Engineer: The target is a GCN5-related N-acetyltransferase from Halobacteriales.

Target sequence: MTGRSSDSTVRRFQPGDGPDVRRVHRDALRVEGTDPEDVPGNQDLRWIEETYCRSGGTFLVAEDNGQIVACGGLLVGGETAELMRIAVDPAHQRSGYGTAILDGLEACAESQGCVRVVLTTARRQQAATAFYPARGYELVGTRRVNGYTLLEYEKPL

Starting minibinder: SNKTFAELVRDLRLKYLLRTANPAIKETKSPELRSTLIEIYKLAKKYPKKVEKITQIFFNVFDKAYQ

Computed backbone of the complex, before any changes:
Amino acid sequence: MTGRSSDSTVRRFQPGDGPDVRRVHRDALRVEGTDPEDVPGNQDLRWIEETYCRSGGTFLVAEDNGQIVACGGLLVGGETAELMRIAVDPAHQRSGYGTAILDGLEACAESQGCVRVVLTTARRQQAATAFYPARGYELVGTRRVNGYTLLEYEKPL
Amino acid sequence: SNKTFAELVRDLRLKYLLRTANPAIKETKSPELRSTLIEIYKLAKKYPKKVEKITQIFFNVFDKAYQ
């Protein structure tokens, strides 16, 4: 039996976490050259509870030493869920926090009866383009938005 | 269902806009700005294939009120 690390550091978003979530998301995008203003839906980070937490989805944060260092959200629509806003503080990458967030979001999707999870990420986000295929996501398309090439991924549950 | 990736994301993103637009409209005090935001929101229902662009327009208009 394989033990799970880091799951005790992942919890649901709570009111008051908003500023730290926005900081982690902004810092993660800027490190790899994505202007946060170019990412659709940035305003969802002002209303995380309303956007993610009241309709079958969730928003999770990971803490390290009392600080939020990773986050991610899940939208649920029938049989399909979409990953949104997955970000890890650049100083804490490769410490398992991204995997812990993803595992929690996929578990939520399964509990809601979803049969697939989808996401879109910018090609320049090279950590993301290695991360998702390693975890069973398949590249199913690309498109261009605001000067970015976006990669479209899907995973059956 | 036989929906394409784009159709699935569009359906999810319409729900996303609905969930974020309501509190944004409620926070907007200017009647003229609020009416404008409501009309932009209605466009997303009329043109679901453009929901991502309409969302950007909605929040660009909303953010100008807070500068």

Analyst: Every structure and binding outcome here is computed, not measured.

Engineer: Assume the binder takes L8F, R13E and E52L. On the target, L8 grazes T80 and R116, R13 pairs with E82 and touches M84, and E52 pairs with R143. Does predicted binding drop?

Analyst: Yes, and no reliable pose emerges. Losing both salt bridges and facing target E82 with another negative charge probably hurts.

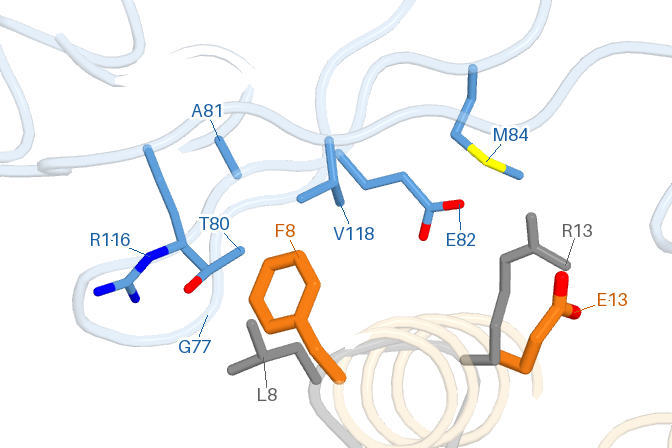
R13E and L8F are overlaid on the earlier pose near target E82 and R116, with old side chains gray, new ones orange and target residues blue. Only one of the repeated predictions is pictured each time, with dashes for its possible hydrogen bonds; some don't hold up in repeat predictions, and the text doesn't count them.

Engineer: Binder T20 rests against target D44 and T51. Is T20W beneficial, detrimental or neutral?

Analyst: Detrimental, as modelled. The binder's placement becomes uncertain, perhaps because tryptophan is too bulky here.

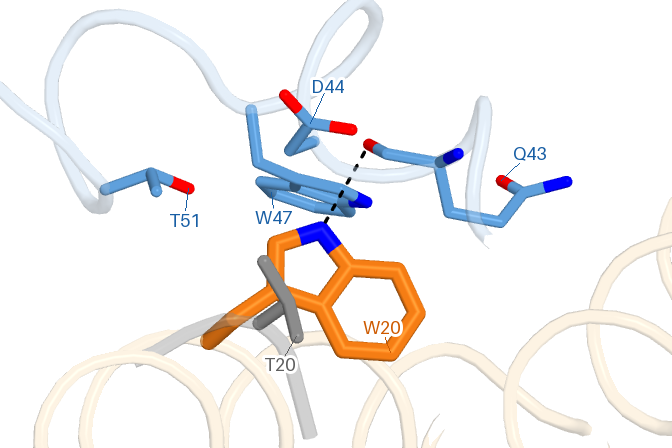
T20W is shown with target D44, W47 and T51.

Engineer: Is a design with L12H, R13K and Q56H better, worse or the same? L12 touches target L75 and V76, R13 meets target E82 and M84, and Q56 grazes target P40.

Analyst: Predicted worse, without a dependable pose. Polar histidine may suit that hydrophobic patch poorly, though its effect isn't isolated.

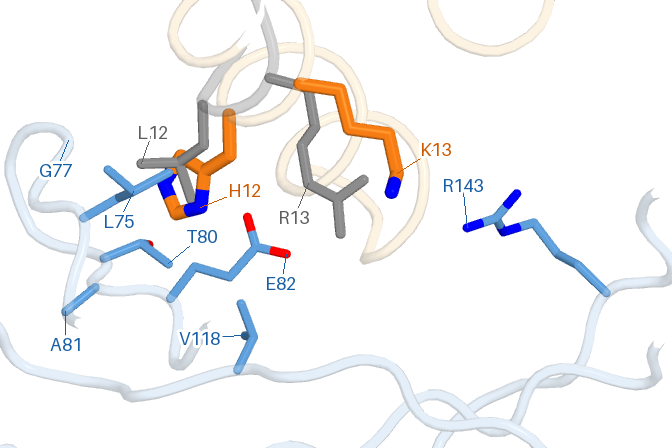
L12H and R13K appear with target L75 and E82.

Engineer: What is your verdict on L8R, R13K and T20S? The old residues meet target T80 and R116 lightly, E82 and M84, and D44 and T51, respectively.

Analyst: Neither help nor hindrance in the prediction, so the start remains the incumbent. K13 keeps the bridge to target E82, and S20 hydrogen-bonds to target T51. R8 pairs with target E154, possibly offset by repulsion from target R116.

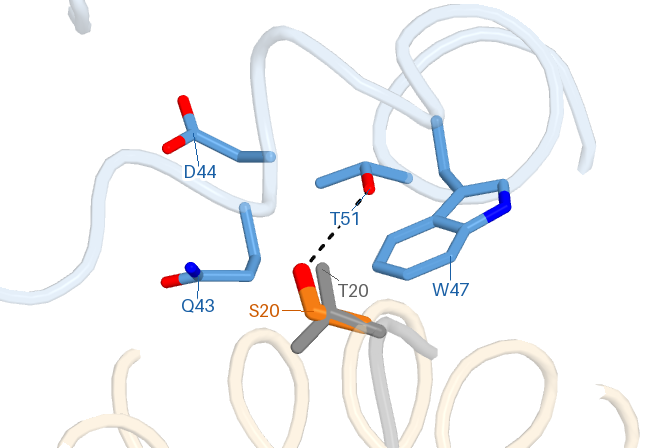
T20S is shown near target D44 and T51.

Engineer: Suppose we introduce L12R, A24E and D63R. L12 lies on target L75 and V76, A24 touches target W47, and D63 hydrogen-bonds to target Q43. Is binding predicted to fall?

Analyst: Yes, with no trustworthy pose. Putting charges against two hydrophobic surfaces is a plausible cause.

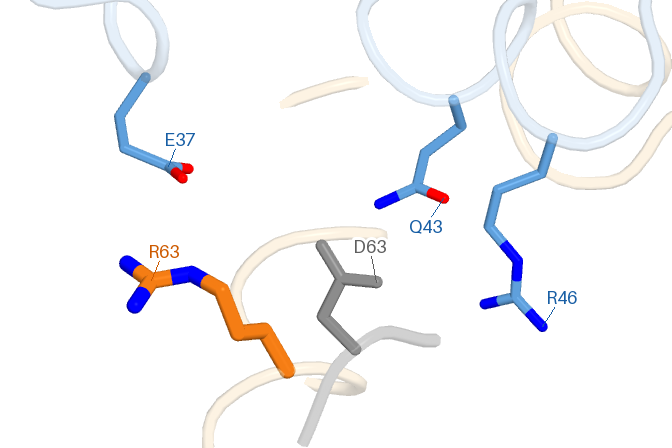
D63R is overlaid on the earlier pose near target Q43 and R46.

Engineer: Choose a label for A24T with D63E, at those same contacts with target W47 and Q43.

Analyst: Detrimental, by prediction. The pose is too uncertain to explain why.

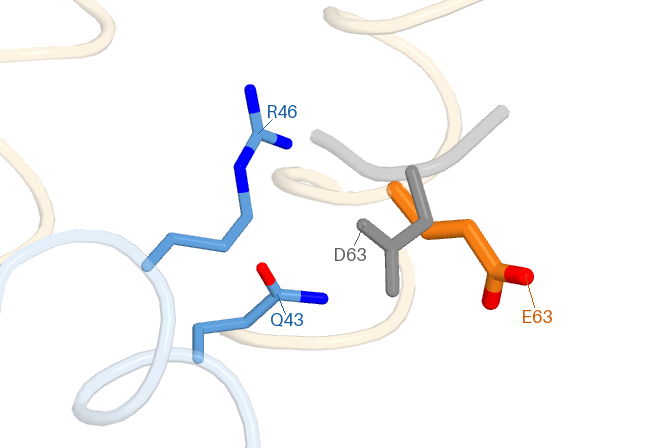
D63E is overlaid on the earlier pose beside target Q43 and R46.

Engineer: How does V9A with E52Y compare with the incumbent? V9 brushes target E82 and V118, while E52 pairs with target R143.

Analyst: It is predicted worse, with no settled placement. Tyrosine cannot keep that salt bridge, which may contribute.

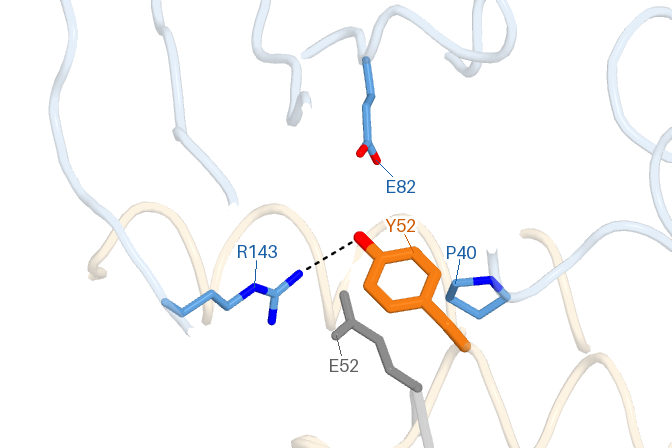
E52Y appears with target P40, E82 and R143.

Engineer: Is L12V alone, at the contact with target L75 and V76, a help or a hindrance?

Analyst: A large predicted help, making this the incumbent. V12 sits against target L75, G77 and T80, and binder L8 gains a backbone hydrogen bond to target T80. The shorter hydrophobic side chain probably lets the first helix settle closer to the target's strands.

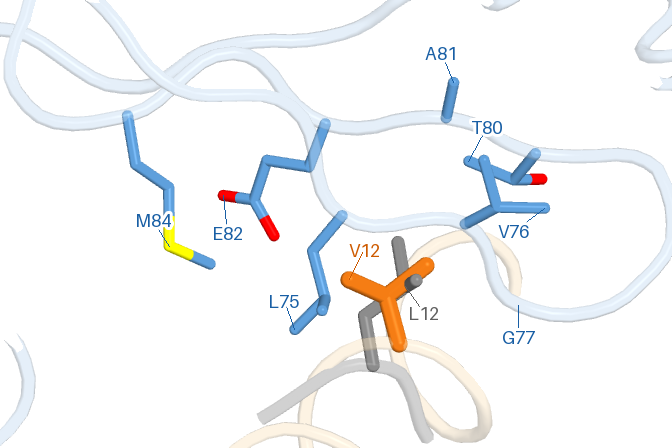
L12V is shown among target L75, G77 and T80.

Engineer: Assume K15R, A24M and F59Y come next. K15 touches target L75 and bonds to V76's backbone, A24 meets target W47, and F59 meets target Q43 and W47. Does predicted binding drop?

Analyst: Yes. The pose shifts: R15 touches target G77, M24 only skims target E50 and R54, and Y59 hydrogen-bonds to target T51. Losing the bonds to target V76 and T80 may outweigh that gain.

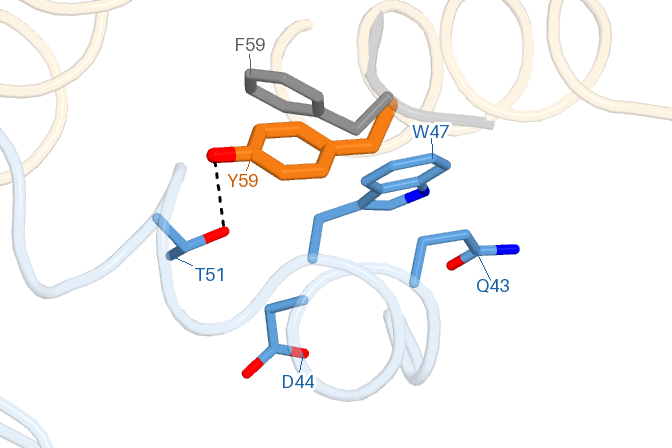
F59Y appears near target W47 and T51, with the old binder overlaid on the new pose.

Engineer: Which label fits Y16T with P23I? Y16 hydrogen-bonds to target D44 and G41's backbone and touches target T51, L75 and M84. P23 lies against target W47 and E50.

Analyst: Strongly beneficial in the prediction, and both carry forward. The binder shifts, with T16 making only light contact, I23 meeting target R54, and F5 reaching target V140. Removing bulk may permit a better seating, and replacing proline may steady the helix, but their shares can't be separated.

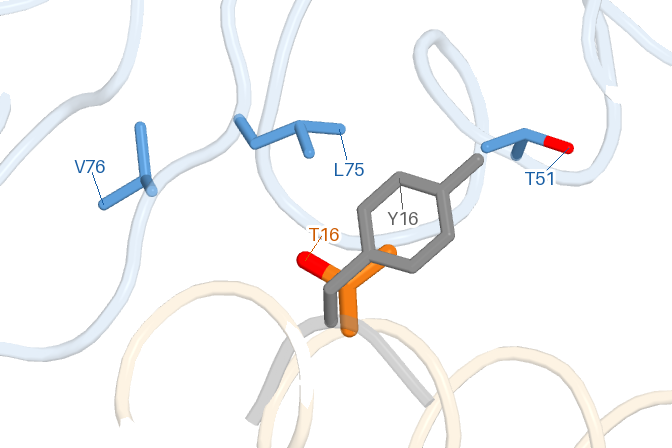
Y16T appears near target T51, L75 and V76, with the old binder overlaid on the new pose.

Engineer: Is K15Q with F59Y better, worse or the same? K15 now touches target G77, and F59 lies against target Q43, D44 and W47.

Analyst: About the same, as computed, so neither is kept. Those contacts persist, and Y59 adds a hydrogen bond to target T51 without evident benefit.

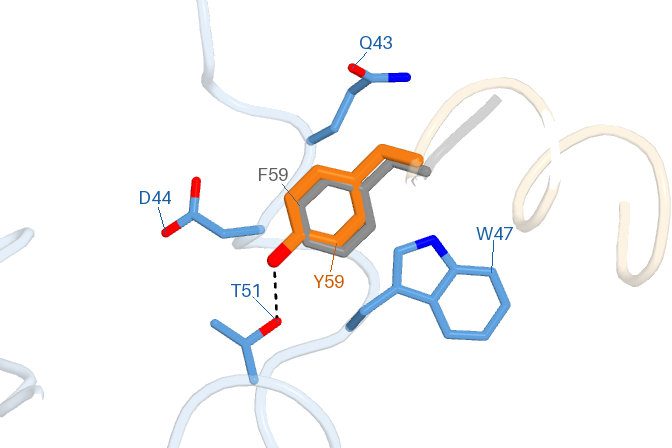
F59Y is shown with target Q43, D44, W47 and T51.

Engineer: Your verdict on A24F, Q56T and F62L? A24 now lacks a steady partner, Q56 grazes target Q43, and F62 rests on target W47.

Analyst: A predicted help, and the new incumbent. F24 reaches target W47 and E50, while T56 and L62 keep their predecessors' contacts. An added ring and a smaller partner may fit around W47 better together.

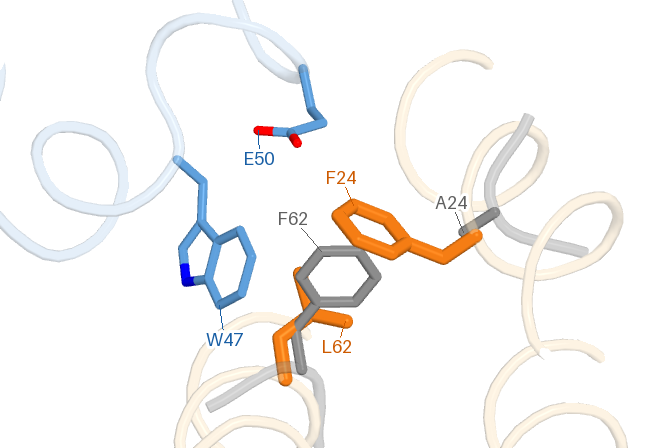
F62L and A24F appear with target W47 and E50.

Engineer: Assume F5Y, where F5 lies on target V118, V140 and E152. Is binding predicted to drop?

Analyst: No, it is predicted to stay level, and F5 stays. Tyrosine keeps that packing and adds hydrogen bonds to target L119 and T120, which may only repay the cost of taking its hydroxyl out of water.

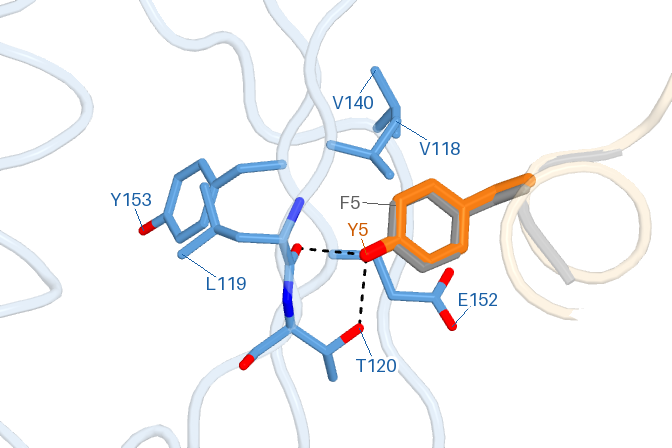
F5Y is shown with target V118, T120 and V140.

Engineer: How would you label T20N with L62F? T20 touches target E50 and hydrogen-bonds to target S55, while L62 meets target W47.

Analyst: Detrimental, as modelled. N20 loses the hydrogen bond, and although F62 touches target W47, binder F24 no longer does. Either loss could matter.

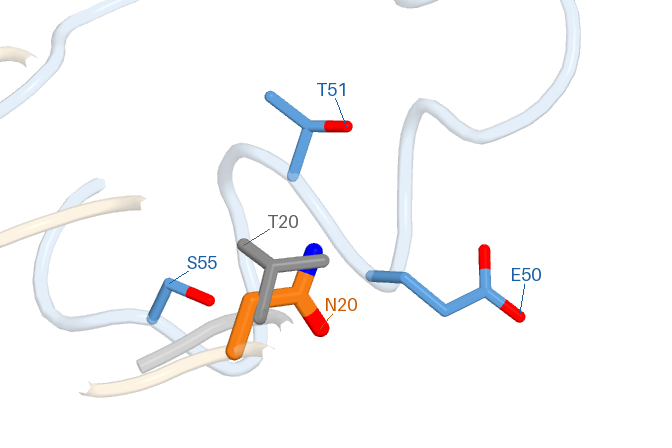
T20N appears with target E50, T51 and S55.

Engineer: Does R19T with T56Y beat the incumbent? R19 hydrogen-bonds to the backbone of target S55 and V76, and T56 skims target Q43.

Analyst: No, it is predicted about the same. T19 touches target S55 without those bonds, and Y56 leans on target Q43. The arginine's bonds may be dispensable.

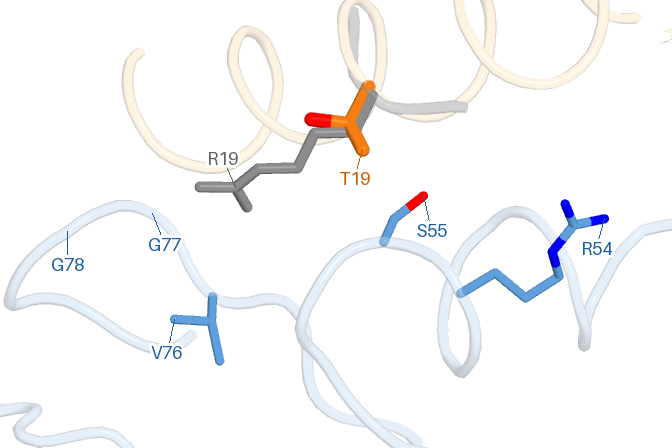
R19T is shown near target S55 and V76.

Engineer: Does that same R19T replacement help or hinder alongside V9R? V9 rests against target E82.

Analyst: Neither, by prediction, so the incumbent stands. T19 again loses the backbone bonds. R9 forms a salt bridge with target E82 but approaches target R143, so attraction and repulsion may cancel.

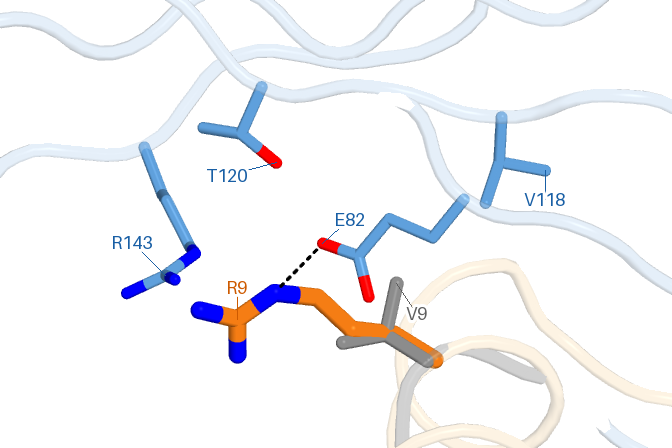
V9R appears with target E82 and R143.

Engineer: Suppose F5Y and F59Y are combined. F5 touches target V118, V140 and E152, and F59 touches target Q43, D44 and W47. Does predicted binding fall?

Analyst: No, it holds level, and neither is kept. Both rings retain their packing, which seems to matter more than the added hydrogen bonds to target L119, T120 and T51.

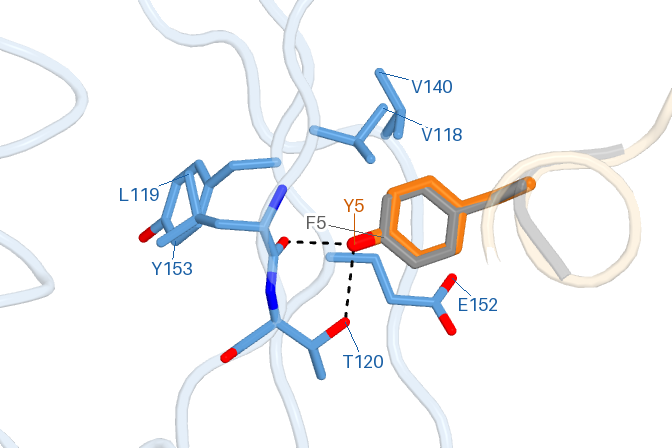
F5Y is shown with target L119, T120 and E152.

Engineer: Choose a label for T20H with L62W. T20 contacts target E50 and S55, and L62 contacts target W47.

Analyst: Severely detrimental in the prediction. H20 touches target E50 and T51 but lacks the S55 hydrogen bond, while W62 stays on target W47. Crowding at either position is plausible.

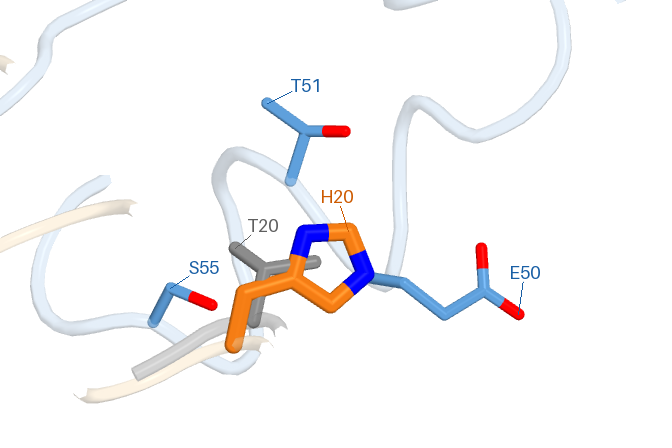
T20H appears beside target E50, T51 and S55.

Engineer: Is F59Y alone better, worse or the same, where F59 meets target Q43, D44 and W47?

Analyst: Predicted about the same. The packing survives, and the new hydrogen bond to target T51 apparently adds little.

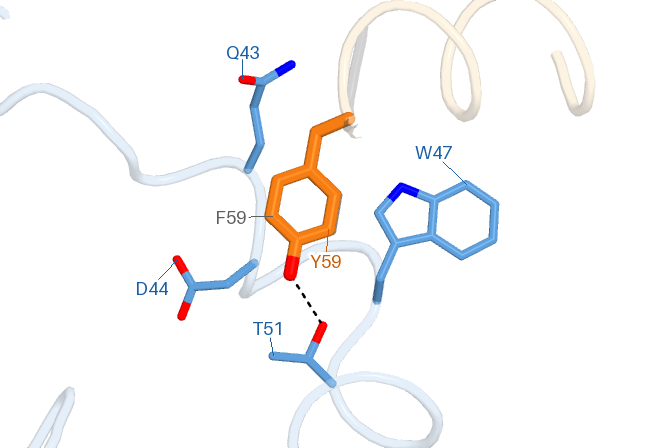
F59Y is shown beside target Q43, W47 and T51.

Engineer: Which design is best overall?

Analyst: The one carrying L12V, Y16T, P23I, A24F, Q56T and F62L, predicted to bind far better than the start.

Its sequence: SNKTFAELVRDVRLKTLLRTANIFIKETKSPELRSTLIEIYKLAKKYPKKVEKITTIFFNVLDKAYQ

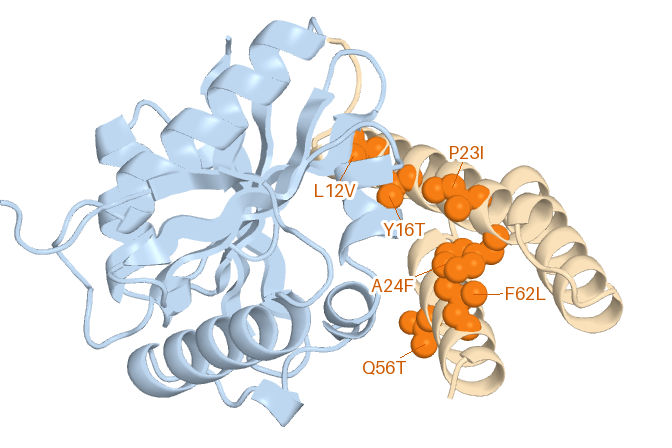
The whole final complex shows the target in pale blue and the binder in pale orange, with side chains that differ from the start as orange spheres.

Engineer: What does this target want from a binder?

Analyst: Along the target's strands, the predictions favor a small hydrophobic residue at binder position 12, the clearest single effect. They also favor keeping an aromatic ring at 5 and a positive charge at 13, facing target E82.

Toward the target's helix, they favor threonine at binder position 16 together with isoleucine at 23, a small hydroxyl-bearing residue at 20, and hydrophobic packing around target W47 from binder F24, F59, L62 and Y66.

They disfavor bulk at binder position 20. Designs with histidine or arginine at 12, a negative charge at 13, or a large ring at 62 alongside F24 also fare worse, though those replacements come with others. Extra hydrogen bonds from tyrosine at 5 or 59 bring no predicted gain.